Mutations in a nanobody modelled against a TfoX/Sxy competence regulator

A helix-borne tryptophan, flanked by small hydrophobic and acidic residues, marked the site examined here. The target was a TfoX/Sxy family transcriptional regulator of competence genes from Pseudomonadota, possibly a single domain of it.

Target sequence: MSLDTARARALEIAIQLGSLGTITVSRFFGGAALLADGVQFAFVIKGSLYLRVNEESRPAFEALGAAPFSYAGRSKSVTVASYYEAPAEIVDDADELRNWAARSRQAALAALTRKPRPKRQRWG

Starting nanobody (VHH) sequence: QLQLVESGGGLVQAGGSMRLSCAASRNIRFLVMGWHRQAPGKQRELVAKIFGTYPDYADSVKGRFTISRDNTKNTVYLQMNSLKVEDTAVYYCAARRTFMPEEYWGQGTQVTVSS

Here is the predicted structure of the unmutated complex.
């Protein structure tokens, strides 16, 4: 898939997420990043959407069997634990996409302020 | 619109077992599914909930009740073993979308445990 295809996919997703604020798309590695008010919360690479997570939201992704983004480094795989693949069924359901993307936006914003972690809740 | 229909309730002797079912009108994969119960004169209380493969239980039922789900049938189950008279209640199926506060409720099914 070409870089133009990843950008086109990200723009389609951005249109569905307009209720979250001003959504922009920029280049990101071999794909496209999505930013809300200048803060990256997602990206598209090779046809998959990856959403920003934090300690509070990561368990919900893991409960669905989603994996963190990883890529081949020079000698070993590199895992980016702050971004998880959104299951296709979420991406294909506009209401779920908005719900999960909104949570990812919150996780991205929280990373800027480093708030104290609340008591553990596995999902929700 | 999400609709939830409980079934499987009835009368059972103390020490017995019963399995409740909750059929949902749409895909439950991304829902937090749960069972609540309300005994006469008491507040409704959470019994068990599940998201993905992660269940959680009220202390009063741990080790006796098991929640499970079958996403292909859009159905959630509550297996109740070693039933006690104090488990007598109307049992309600509940659902909530992940990260959302809105809850959807079934109409309930009566479970009566006799001594």

All structures and outcomes below were predicted, and none was measured experimentally. Numbering runs sequentially along each chain, without an antibody scheme.

That tryptophan, target Trp100, initially met binder Phe51 of CDR2 and Thr98 and Phe99 of CDR3. Binder Phe30 of CDR1 lay against target Leu64, Glu89, Ile90 and Glu96, while binder Arg29 and Arg97 formed salt bridges with target Glu89 and Glu96, respectively. Each variant was compared with its parent sequence, the best design up to that point.

(1) When Phe99 was mutated to Trp, predicted binding held steady. The larger ring kept the contacts with target Ser57, Ala60, Trp100 and Arg103 but not Gly124, and binder Thr98 left target Trp100. This surface apparently accepted either aromatic, and the parent sequence was retained.

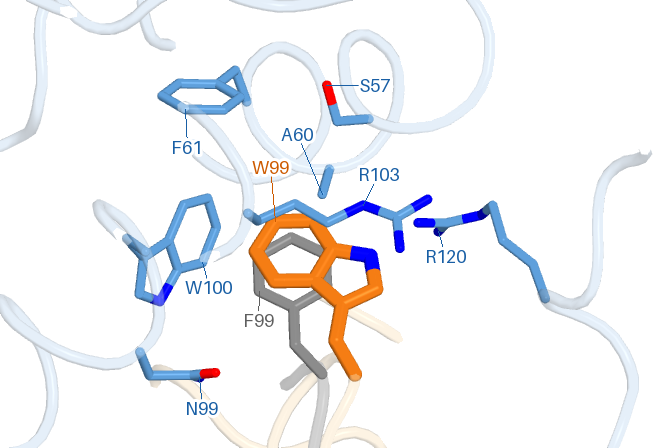
Phe99 to Trp near target Ser57, Ala60, Trp100 and Arg103, with the old side chain gray, the new one orange and target residues blue. These views use one predicted model apiece and draw its polar contacts as dashes; the text counts only contacts that most of the models share.

(2) With Tyr54 to Pro and Arg97 to Leu, the modelled interaction was severely undermined. No reliable pose emerged. In the parent sequence, Tyr54 of CDR2 touched target Ala63 and Trp123, and Arg97 of CDR3 engaged target Glu96 and the Asp95 backbone. Either proline's backbone constraint or the lost charge could have been responsible.

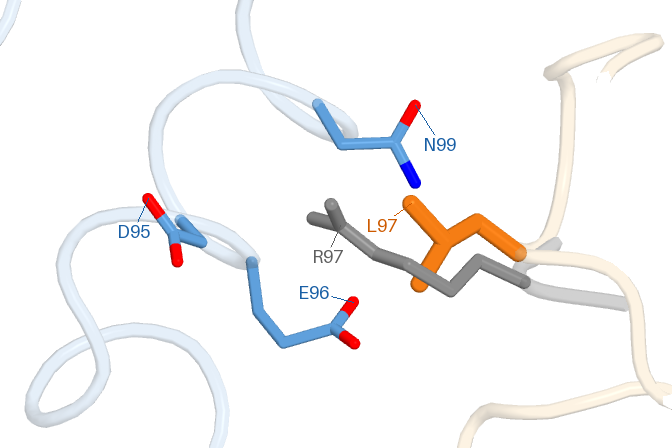
Arg97 to Leu beside target Asp95, Glu96 and Asn99.

(3) In this binder, Phe51 to Met with Tyr54 to Phe did not appreciably alter expected binding. Met51 kept target Ala60 and Ala63 but lost Leu64, Trp100 and Trp123, while Phe54 exchanged target Trp123 for Glu62. The contacts did not explain this tolerance, and neither mutation was kept.

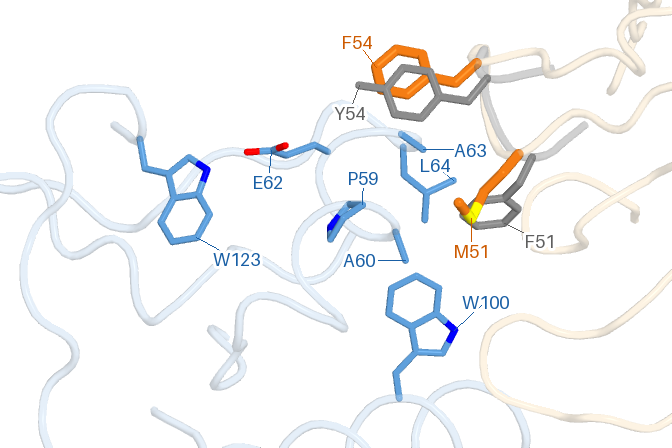
Phe51 to Met and Tyr54 to Phe near target Ala60, Glu62, Ala63 and Trp123.

(4) Against the parent sequence, Val32 to Tyr with Arg97 to Tyr was computed to be unfavorable for binding. In CDR1, position 32 gave up target Trp123 and merely grazed Ala60. Tyr97 made neither the salt bridge to target Glu96 nor the hydrogen bond to Asp95, and binder Phe51 left target Trp100. Any of these losses may have contributed.

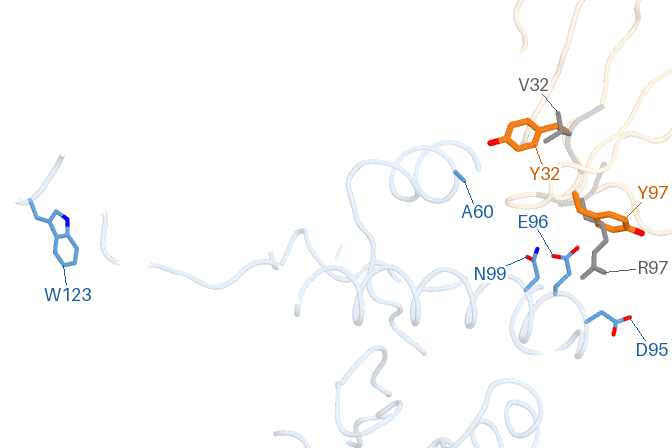
Val32 to Tyr and Arg97 to Tyr with target Ala60, Asp95, Glu96 and Trp123.

(5) When Phe30 to Lys was combined with Arg97 to Asn, predicted binding dropped sharply. The nanobody could not be placed with confidence. Lysine probably suited hydrophobic target Leu64 and Ile90 poorly, and short, neutral asparagine could not supply a salt bridge to target Glu96.

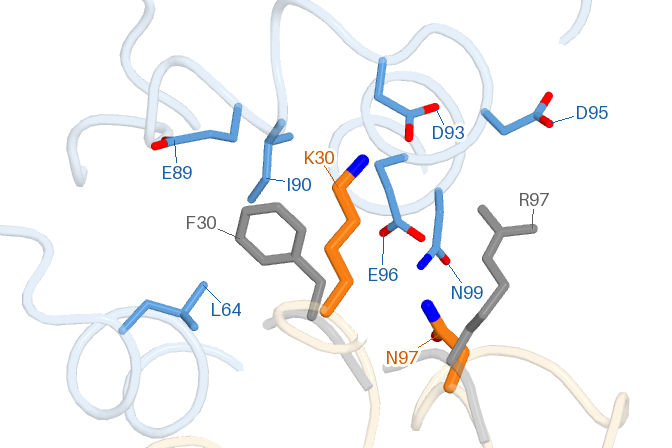
Phe30 to Lys and Arg97 to Asn, laid onto the earlier pose, near target Leu64, Ile90 and Glu96.

(6) Owing to Phe30 to Asn and Arg97 to Asn, the modelled interaction was greatly weakened. Again there was no dependable pose. The pair removed both a hydrophobic ring and a charge partner, and their separate costs remained unresolved.

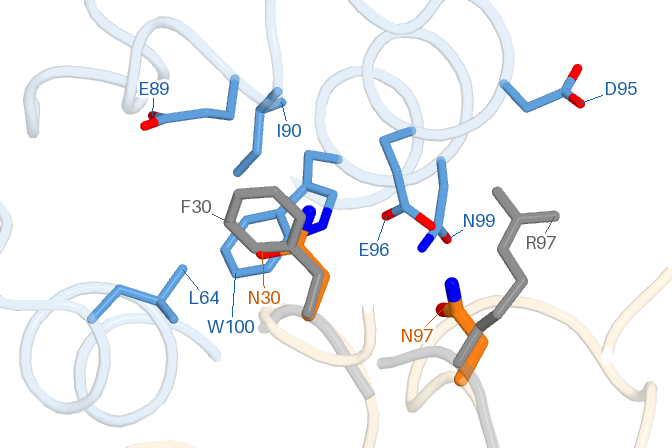
Phe30 to Asn and Arg97 to Asn, laid onto the earlier pose, near target Leu64, Ile90, Asp95 and Glu96.

(7) Arg29 to Met with Phe99 to Gln strongly reduced expected binding. The complex had no well-defined arrangement. Arg29 had paired with target Glu89, and Phe99 had covered the surface around target Trp100 and Arg103. A polar amide plausibly replaced that ring poorly, although it was not tested alone.

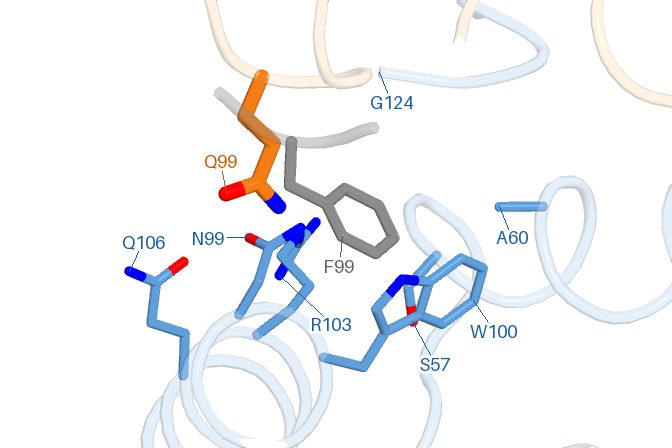
Phe99 to Gln, laid onto the earlier pose, near target Ser57, Ala60, Trp100 and Arg103.

(8) Compared with the parent sequence, Phe30 to Gly was computed to be highly unfavorable for binding. Removing the side chain that met target Leu64, Glu89, Ile90 and Glu96 was enough to leave the pose undetermined. This suggested that position 30 served as an anchor, though glycine may also have loosened CDR1.

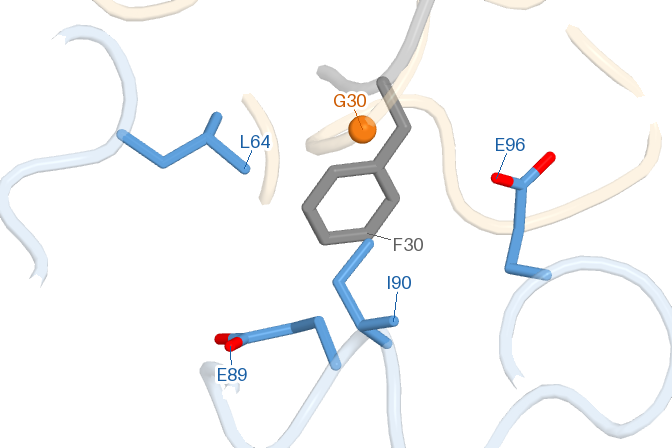
Phe30 to Gly beside target Leu64, Glu89, Ile90 and Glu96.

(9) When Val32 to Asp and Tyr54 to Met were tried, predicted binding stayed about level. Asp32 only brushed target Trp123, and Met54 found no lasting partner. Binder Lys49 and Phe51 also lost target Trp123 and Trp100, respectively. Packing on the Trp123 loop therefore seemed partly dispensable. The parent sequence was retained.

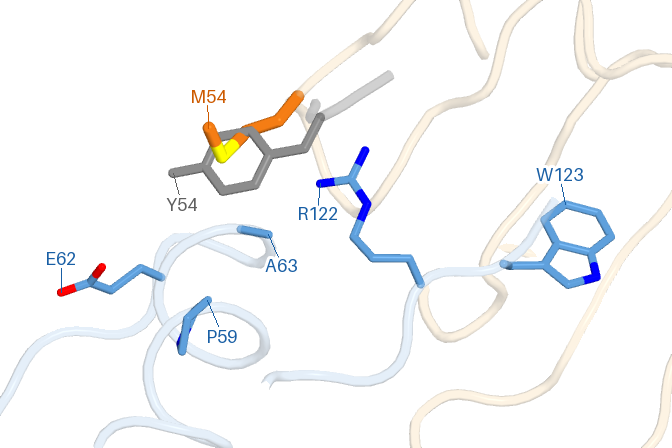
Tyr54 to Met near target Glu62, Ala63 and Trp123.

(10) With Phe30 to Leu, the modelled interaction was reinforced. Leucine met the same target residues, Leu64, Glu89, Ile90 and Glu96, and binder Tyr54 gained contact with target Glu62. The unchanged partners offered little explanation, but a smaller, branched hydrophobe may have fitted better. This variant became the parent sequence.

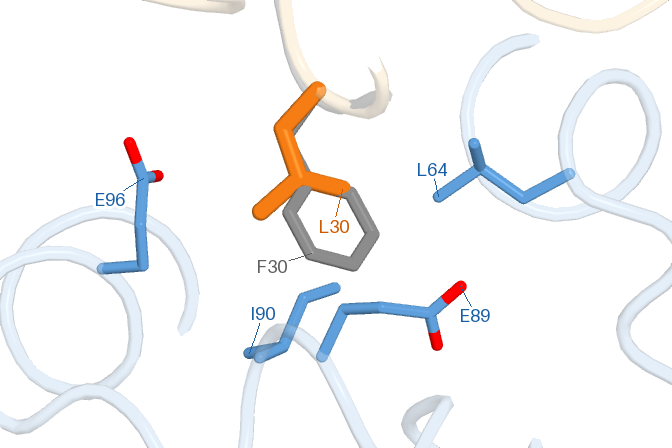
Phe30 to Leu beside target Leu64, Glu89, Ile90 and Glu96.

(11) In CDR3, Thr98 to Val with Met100 to Gln boosted expected binding. Val98 preserved both its backbone hydrogen bond to target Asn99 and the contact with target Trp100. Gln100 lay against Asn99 as methionine had, but added a hydrogen bond, a plausible though unisolated source of the gain. Both mutations were carried forward.

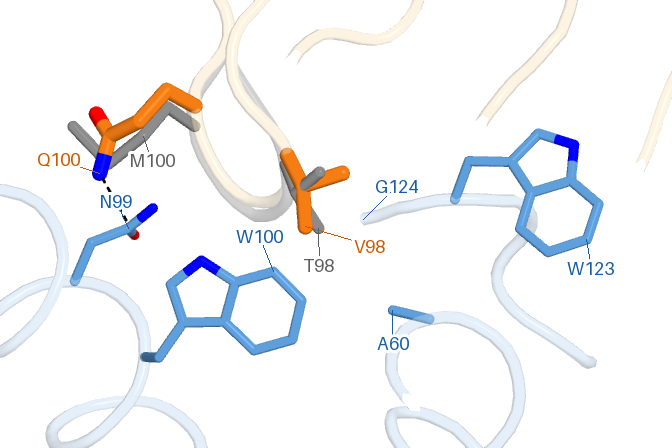
Thr98 to Val and Met100 to Gln near target Asn99 and Trp100.

(12) Relative to the new parent sequence, Phe51 to Trp with Arg96 to Phe was computed to be strongly negative for binding. Trp51 gained a hydrogen bond to the target Ala60 backbone but lost target Trp123, as did binder Lys49. In CDR3, Phe96 lacked arginine's faint contacts with target Trp123 and Gly124. These modest changes did not account for so large a decline.

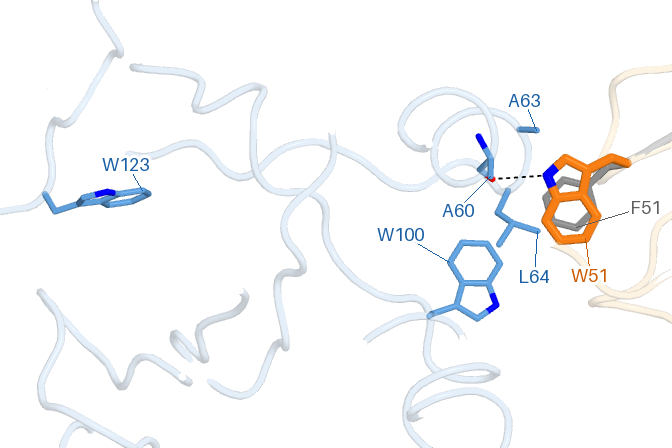
Phe51 to Trp among target Ala60, Ala63, Leu64, Trp100 and Trp123.

(13) When Tyr54 to Arg and Val98 to Gln were introduced, predicted binding rose. Arg54 gave up target Trp123 but formed a salt bridge with Glu62, and Gln98 added target Ala60 to valine's contacts. Target Trp123 left binder Phe51 and met binder His36, Ala94 and Arg96. Charge pairing, longer reach or both may have helped, and the two mutations entered the parent sequence.

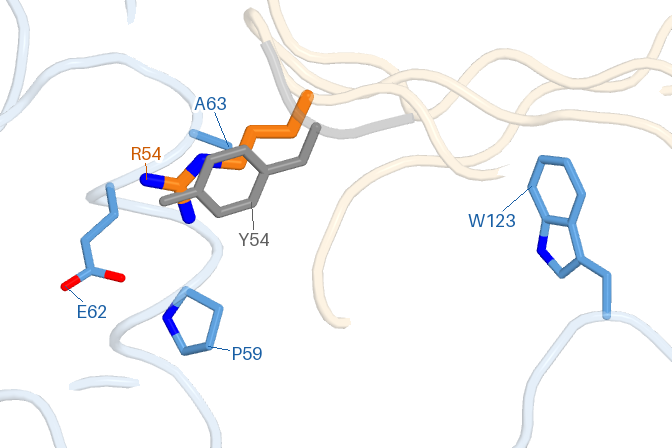
Tyr54 to Arg near target Pro59, Glu62, Ala63 and Trp123.

(14) Following Phe51 to His and Arg54 to Lys, the modelled interaction was undermined. The more polar His51 lost target Leu64 and Trp100, and Lys54, though still positive, did not hold target Glu62. The pose shifted, breaking the backbone hydrogen bond between binder Thr53 and target Ala63. New bonds from binder Arg29 to target Leu64 and Glu89 apparently did not compensate.

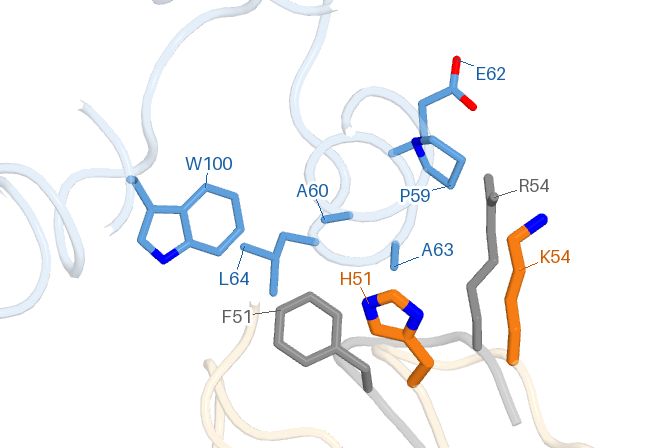
Phe51 to His and Arg54 to Lys near target Glu62, Ala63, Leu64 and Trp100.

(15) Leu30 to Met with Phe99 to Tyr greatly reduced expected binding. Met30 exchanged target Glu96 for Trp100, Tyr99 lost target Ser57 and Ala60, and binder Gln98 lost its backbone hydrogen bond to target Asn99. The added hydroxyl may have displaced CDR3, or methionine may have anchored CDR1 less firmly.

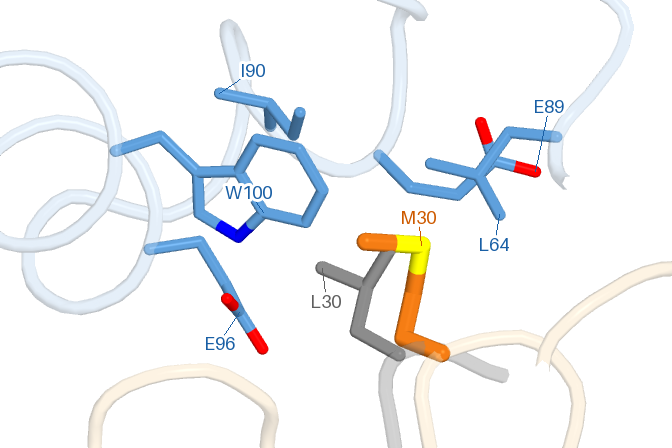
Leu30 to Met among target Leu64, Glu89, Ile90, Glu96 and Trp100.

(16) Against the parent sequence, Arg29 to Trp with Glu103 to Gln was computed to be neutral for binding. Trp29 rested on target Leu64 and Glu89, which arginine by then only skimmed. Position 103 of CDR3 lost its faint contact with target Trp123, and binder Ala94 also left that ring. Neither mutation was kept.

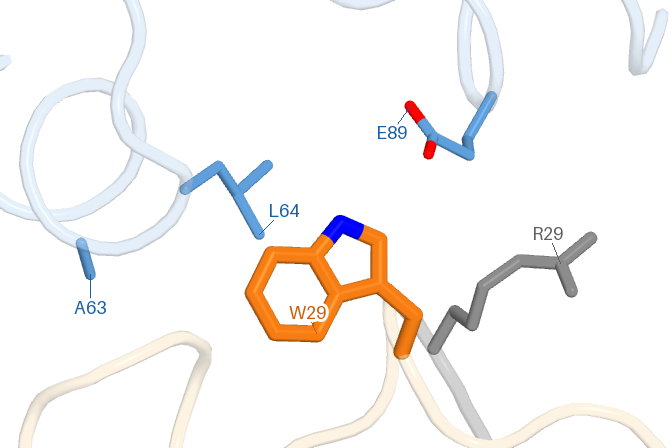
Arg29 to Trp near target Ala63, Leu64 and Glu89.

(17) When Gly52 to Tyr and Thr53 to Ile were made in CDR2, predicted binding dropped. Tyr52 lay more closely against target Ala63 and Leu64, but Ile53 lost threonine's hydrogen bonds to the Ala63 backbone. Binder Leu30 also left target Ile90, and the salt bridge from binder Arg54 to target Glu62 broke. These losses probably outweighed the added packing.

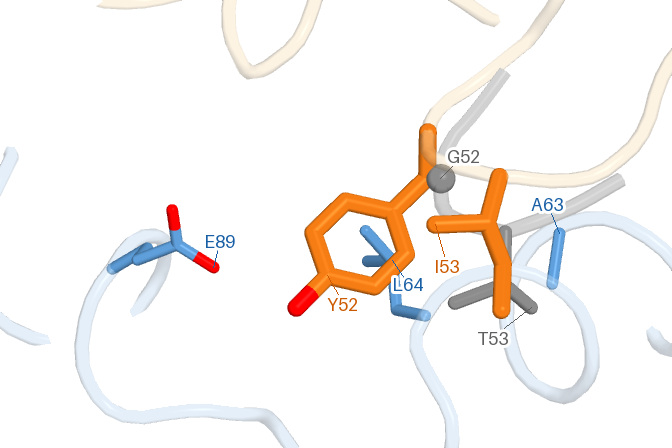
Gly52 to Tyr and Thr53 to Ile near target Ala63, Leu64 and Glu89.

The best design overall was variant 13, which differed from the start by Phe30 to Leu, Tyr54 to Arg, Thr98 to Gln and Met100 to Gln. It was predicted to bind far better than the starting nanobody, with a confidently modelled interface.

Final sequence: QLQLVESGGGLVQAGGSMRLSCAASRNIRLLVMGWHRQAPGKQRELVAKIFGTRPDYADSVKGRFTISRDNTKNTVYLQMNSLKVEDTAVYYCAARRQFQPEEYWGQGTQVTVSS

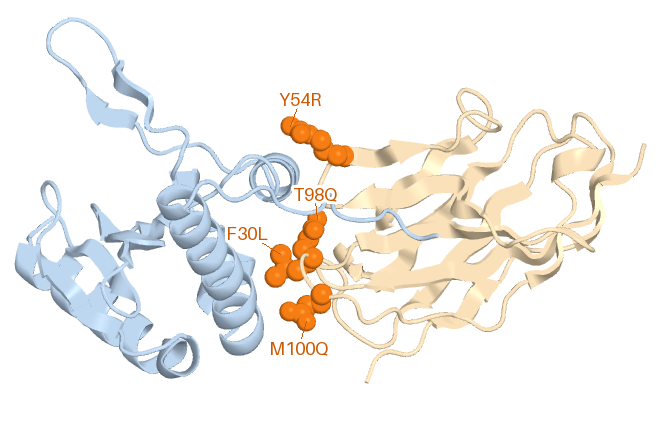
The final complex, with the target pale blue, the binder pale orange and side chains that differ from the start as orange spheres.

For this target, the predictions favored a hydrophobic core of three binder residues: Leu30 against target Leu64 and Ile90, and Phe51 and Phe99 against target Ala60 and Trp100. Trp99 and, in a paired change, Met51 were tolerated in the starting nanobody. Around that core they favored binder Arg54 and Arg97 opposite target Glu62 and Glu96, binder Thr53 bonded to the target Ala63 backbone, and binder Gln100 and the Gln98 backbone bonded to target Asn99. Packing on target Trp123 appeared less important.

The clearest change to avoid was removing the side chain at binder position 30. With less certainty, because these mutations came in pairs, the predictions also disfavored polar residues or methionine at 30, replacement of Arg97, histidine or tryptophan at 51, added bulk at 52 and 53, proline or lysine at 54, and glutamine or tyrosine at 99.